Nanobody design against an invasion associated locus B family protein

A phenylalanine on one of the target's strands meets all three CDRs of the starting nanobody, amid hydrophobic side chains bordered by glutamates. The target is an invasion associated locus B family protein from Alphaproteobacteria, and the sequence may cover just one domain of it. All structures and outcomes here are model predictions, so experiments could tell a different story.

Target sequence: MTGDGFMRRALVTTGAAIVAMAAAGFAHAQDQTQDRVVNGERFGAWTVNCEALAVNETVCVLNQRLVRSADRVFLAEFLAFDNAGEPGAFLAARVPLGVHFPSGFSIRPDQESEDVLELAWQSCATDLCEALIPLDAEQIEALSAADGAIAGYRPRFGADPLVFRVDLTGLADGLAALARATGNADADAGAEDDDTDASDAQTDQ

Starting nanobody (VHH, 114 residues): QVQLQESGGGLVQAGGSLRLSCAASGSDFSILVGGWYRQAPGKQREFVAISYGDRENYAGSVKGRFTISRDNAKNTVYLQMNSLEPEDTAVYYCNVIIGMRFYWGQGTQVTVSA

Numbering runs sequentially along each chain, with no antibody scheme. The phenylalanine is target F90, and binder V33, I50, I97 and F102 rest on it. CDR2 also reaches target E118, A120, L132 and P134, while CDR3 extends over target F81 toward L53 and E57 on one side and the N83 loop on the other. Each round alters the binder and compares the result with the baseline, the best design so far.

Relative to the baseline, R101->W is predicted to bind worse. Binder R101, in CDR3, lies against target L53, E57 and V59 and forms a salt bridge with E57. Arginine suits such a spot because its long stem can cover hydrophobic groups while its tip meets an acid. Tryptophan has no charge to offer, which may explain the drop, although the variant cannot be placed reliably enough to read its contacts.

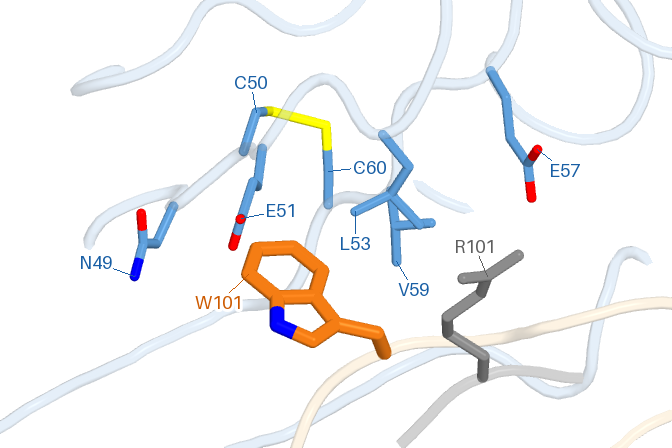
R101->W near target L53, E57 and V59, with the old side chain in gray, the new one in orange and target residues in blue. Each close-up shows one of several predicted models, with close polar atoms joined by dashes; the text goes by what most predictions agree on, which may be fewer bonds.

For the L32->I variant, the predicted binding affinity holds steady. Binder L32, in CDR1, leans on target Q122 and L132. Isoleucine keeps the size and hydrophobicity and only moves the branch point, so a similar result is chemically reasonable. Its pose is uncertain, however, and the baseline keeps leucine.

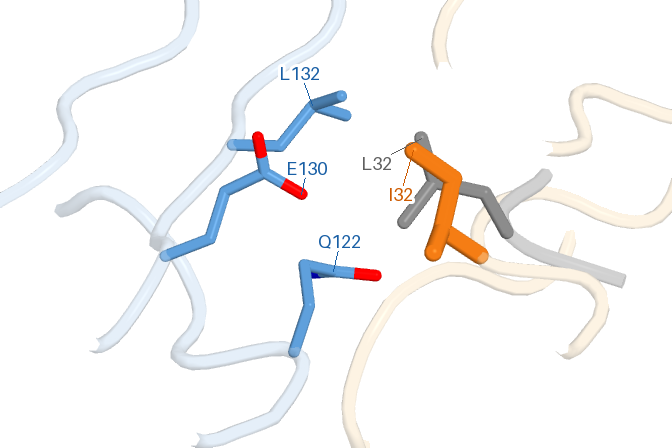
L32->I beside target Q122, E130 and L132.

Basically, R55->N + R101->K pushes predicted binding downward. Binder R55, in CDR2, rests on target E118 and A120, with both a salt bridge to E118 and a hydrogen bond to its backbone. Asparagine is shorter and neutral, while lysine at 101 keeps the charge but lacks arginine's broad hydrogen-bonding tip. With no dependable pose and both arginines replaced together, the loss cannot be assigned to either.

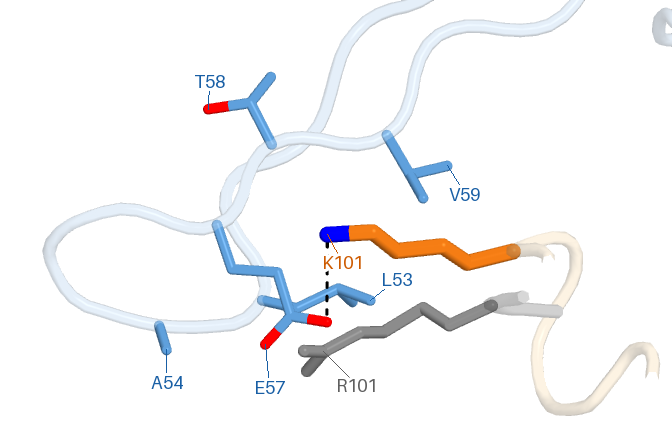
The R101->K substitution near target L53, E57 and V59.

Relative to the baseline, R55->S + R101->P is expected to bind worse. Neither new residue can form a salt bridge with target E118 or E57, and proline also restricts the CDR3 backbone. Either effect could contribute, but the model settles on no clear pose that would show which.

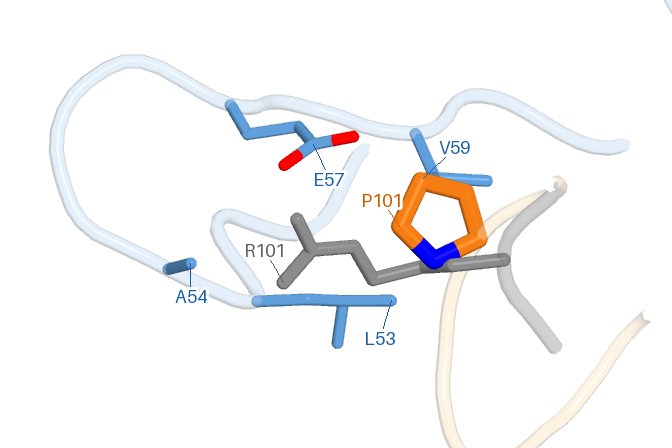
R101->P, with the variant laid onto the earlier design's pose, near target L53, E57 and V59.

For the V33->Y + R101->V variant, the predicted binding affinity declines. Binder V33, in CDR1, sits against target F90 and L132, where a tyrosine may be too bulky. Valine at 101 again removes the charge facing target E57. The pose is unresolved, and since replacing R101 alone is already unfavorable in the tryptophan variant, this round says little about position 33. The starting design is still the baseline.

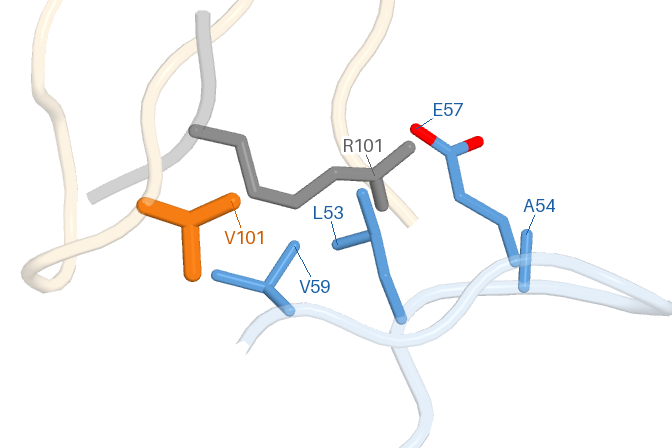
The R101->V substitution near target L53, E57 and V59.

Basically, N57->K pushes predicted binding upward. Binder position 57, in CDR2, only grazes target P134, whether it holds asparagine or lysine. The pose shifts, and binder Y37 stops packing against target E86. An extra positive charge might suit this acidic target, but the contacts do not explain the gain. K57 is carried into the new baseline.

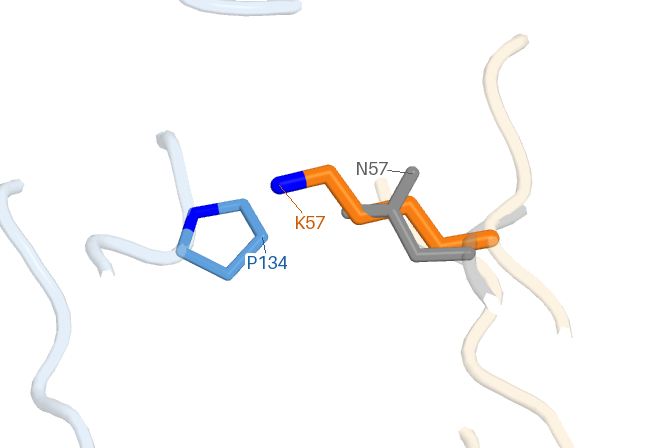
N57->K next to target P134.

Relative to the baseline, F102->H is predicted to bind far better. Binder F102, in CDR3, spreads across target F81, D82, N83, A84 and F90. Histidine keeps the packing on N83 and A84, gives up the phenylalanines, and makes a hydrogen bond to the backbone of D82. The inference is that this junction of strand and loop prefers a ring with a polar group to a purely hydrophobic one.

The pose also shifts, so the gain may not all be local. In the binder's framework, Y37 regains target E86 and W104 picks up target A84. In CDR2, Y52 leaves target I133 and R55 loses its salt bridge with target E118, which suggests that bridge is dispensable. H102 joins the baseline.

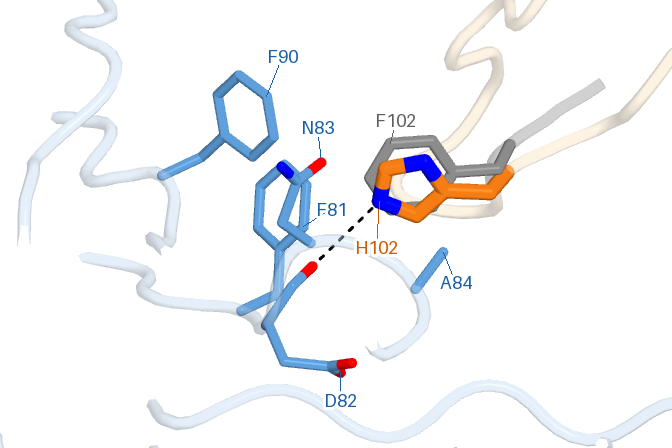
F102->H among target F81, D82, N83, A84 and F90.

For the I50->M + G99->H variant, the predicted binding affinity improves. In CDR2, binder I50 touches target F90, and the longer, more flexible methionine keeps that contact while extending to P134. In CDR3, binder G99 hardly reaches target V59, whereas histidine supplies a side chain that lies on target L53. Binder R55 also gains a hydrogen bond to the backbone of target L119, and binder M100 gains packing on target L79. Both substitutions cover more hydrophobic surface, and since they arrive together, neither can take the credit alone. Both are carried forward.

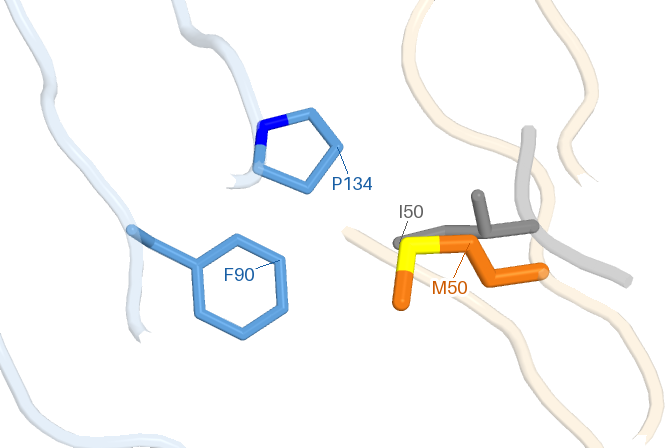
The I50->M substitution against target F90 and P134.

Basically, G53->W pushes predicted binding sharply downward. Binder G53, in CDR2, hydrogen bonds through its backbone to target Q122. Tryptophan instead bonds to the backbone of target W121 and packs on W121 and Q122. Meanwhile binder V33 loses target L132, and binder R55 loses its packing on target E118 and its bond to L119. Glycine likely lets the loop sit close to the target, and a bulky side chain disturbs its neighbors even while making contacts of its own.

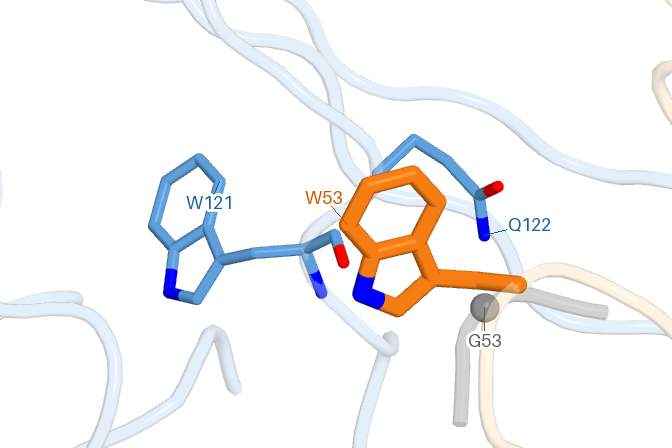
G53->W beside target W121 and Q122.

Relative to the baseline, Y52->I is predicted to bind worse. Binder Y52, in CDR2, lies across target A120, L132 and P134. Isoleucine keeps L132 and P134 and adds F90 and I133, but it leaves A120, and binder V33 again loses target L132. Hydrophobicity alone seems insufficient here, perhaps because a branched side chain cannot cover this patch as a flat ring does.

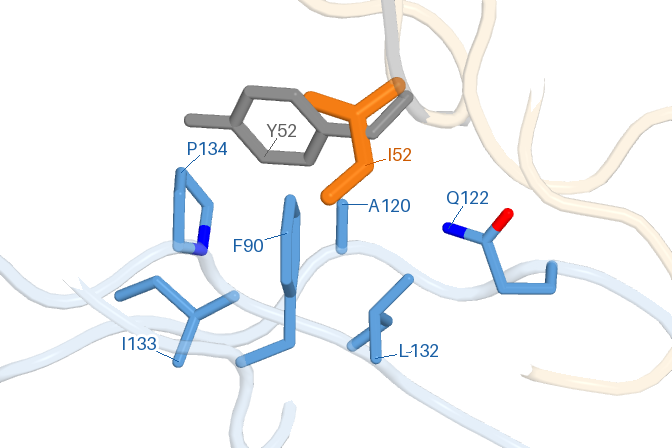
Y52->I among target F90, A120, L132, I133 and P134.

For the M100->W variant, the predicted binding affinity holds steady. Binder M100, in CDR3, occupies a hydrophobic patch formed by target V61, L79 and F81. Tryptophan retains these and stretches to target A92, R94 and E130. There is evidently room for a larger residue in the model, but the added reach, partly onto charged side chains, brings no clear benefit. Methionine stays.

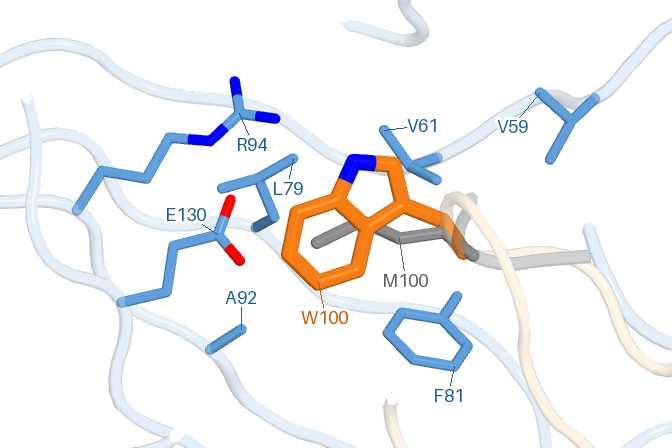
M100->W against target V61, L79, F81, A92, R94 and E130.

Basically, L32->A leaves predicted binding where it is. Alanine gives up leucine's packing on target Q122 and L132 and merely brushes Q122. Together with the isoleucine result, this suggests that binder position 32 contributes little despite touching the target. The baseline is unchanged.

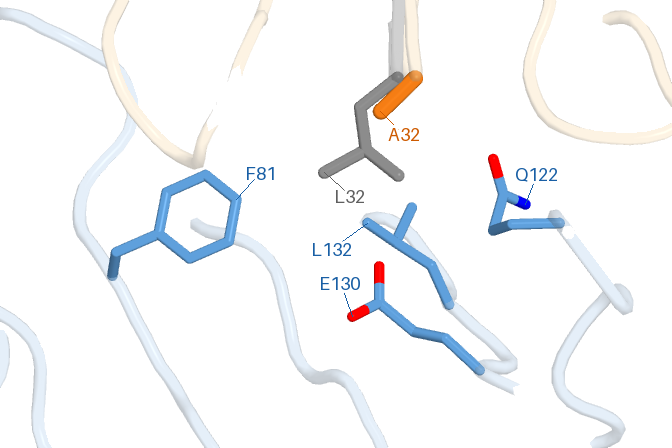
L32->A near target Q122, E130 and L132.

Relative to the baseline, Y52->P is expected to bind far worse. Of the tyrosine's partners, proline keeps only target P134, losing A120 and L132. Its backbone hydrogen bonds to target Q122, while binder G53 loses its own bond to that residue. Binder R55 recovers the salt bridge with target E118 but loses the bond to L119, binder K57 settles on target P134, and binder W104 comes off target E86. The new contacts apparently cannot make up for the missing ring and the rearranged CDR2 interactions.

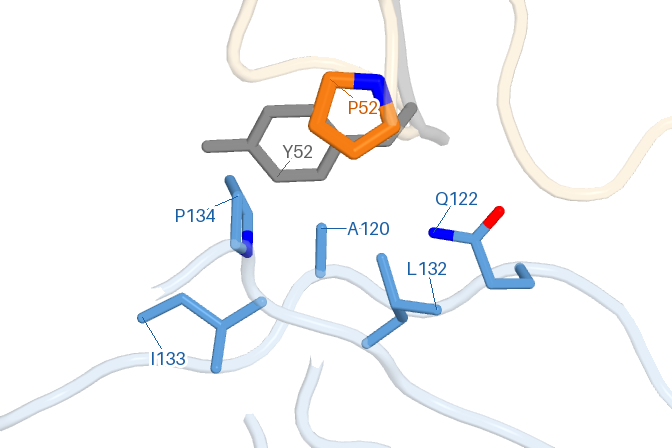
Y52->P near target A120, Q122, L132 and P134.

For the Y52->W variant, the predicted binding affinity is about unchanged. Tryptophan covers target L132 and P134 and hydrogen bonds to the backbone of L132, though it no longer touches A120. Binder Y103 gains target E57, while binder V33 loses target L132 and binder R55 loses its packing and backbone bond at target E118. That these changes even out supports the idea that a broad aromatic face is what matters at 52. The baseline keeps tyrosine.

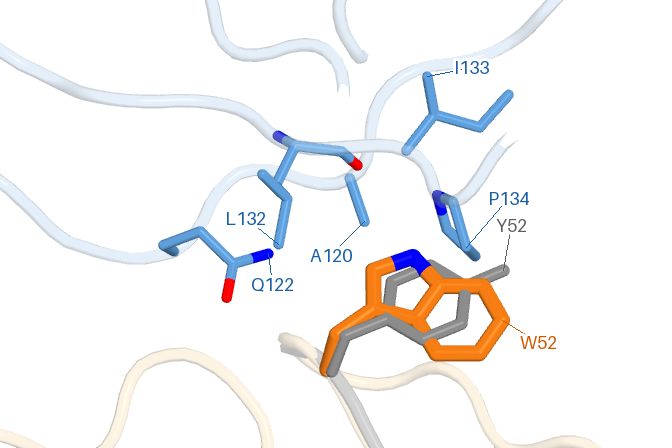
Y52->W over target A120, L132, I133 and P134.

Basically, Y52->E pushes predicted binding steeply downward. Glutamate still touches target L132 and P134 and hydrogen bonds to Q122, but it replaces the ring with a negative charge on a largely hydrophobic patch, a likely penalty. Binder G53 loses its bond to target Q122, binder L32 leaves target L132, and binder R55 stops packing on target E118. Binder M100 picks up target E130, which does not appear to compensate.

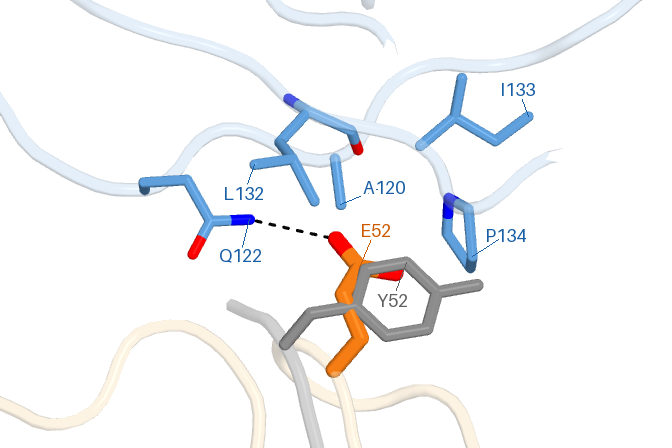
Y52->E near target A120, Q122, L132 and P134.

Relative to the baseline, Y52->V + G53->L is predicted to bind far worse. The pair removes the ring that covers target A120, L132 and P134 and adds a side chain where the binder's backbone meets target Q122. No trustworthy pose emerges and the effects cannot be separated, but the result agrees with the single substitutions at both positions.

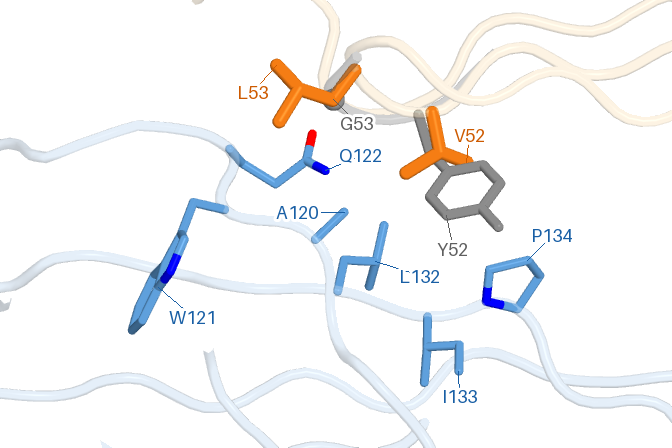
Y52->V + G53->L near target A120, W121, Q122, L132 and P134.

For the H102->L variant, the predicted binding affinity declines. Leucine packs on target N83 and A84 as histidine does, but its side chain cannot hydrogen bond to the backbone of D82. Binder M100 also loses target L79. Phenylalanine and leucine both lack that bond and both fare worse than histidine, which points to it as the useful feature. H102 stays.

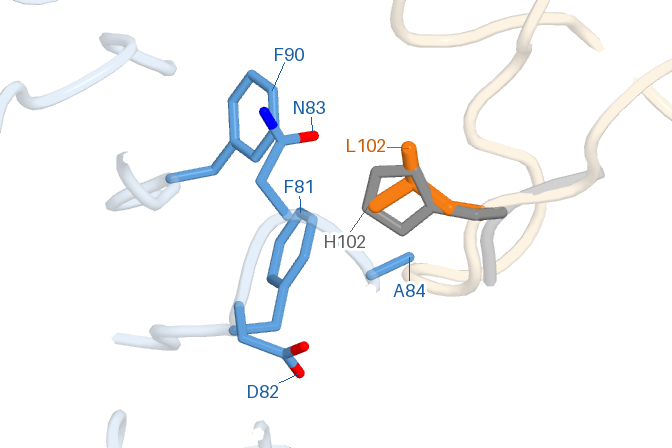
H102->L beside target D82, N83 and A84.

The best design overall carries I50->M + N57->K + G99->H + F102->H. It is predicted to bind far better than the start, and its interface is modelled with confidence.

Final sequence: QVQLQESGGGLVQAGGSLRLSCAASGSDFSILVGGWYRQAPGKQREFVAMSYGDREKYAGSVKGRFTISRDNAKNTVYLQMNSLEPEDTAVYYCNVIIHMRHYWGQGTQVTVSA

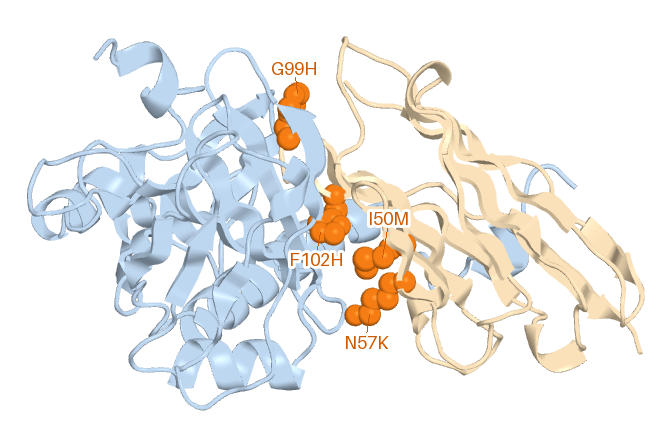
The whole final complex, with the target in pale blue, the binder in pale orange and the side chains that differ from the start as orange spheres.

The predictions favor a binder with a hydrophobic center and well-placed polar groups around it. Binder V33, M50 and I97 cover target F90, and either methionine or tryptophan at 100 fills the patch at target V61, L79 and F81. Position 52 does best with a large aromatic over target L132 and P134, and position 53 with glycine, whose backbone meets target Q122. The clearest gain comes from histidine at 102, which bonds to the backbone of target D82. Arginine is worth keeping at 101, against target L53 and E57. Binder R55 holds the backbone of target E118 and L119, though it is never tested alone. M50 and H99 are favored as a pair, K57 helps for reasons the contacts do not reveal, and position 32 is tolerant.

The predictions argue against aliphatic residues, proline or an acid at binder position 52, bulk at 53, a purely hydrophobic side chain at 102, and replacing R101. They also give no reason to chase extra contacts for their own sake, particularly where a new side chain unsettles the rest of CDR2.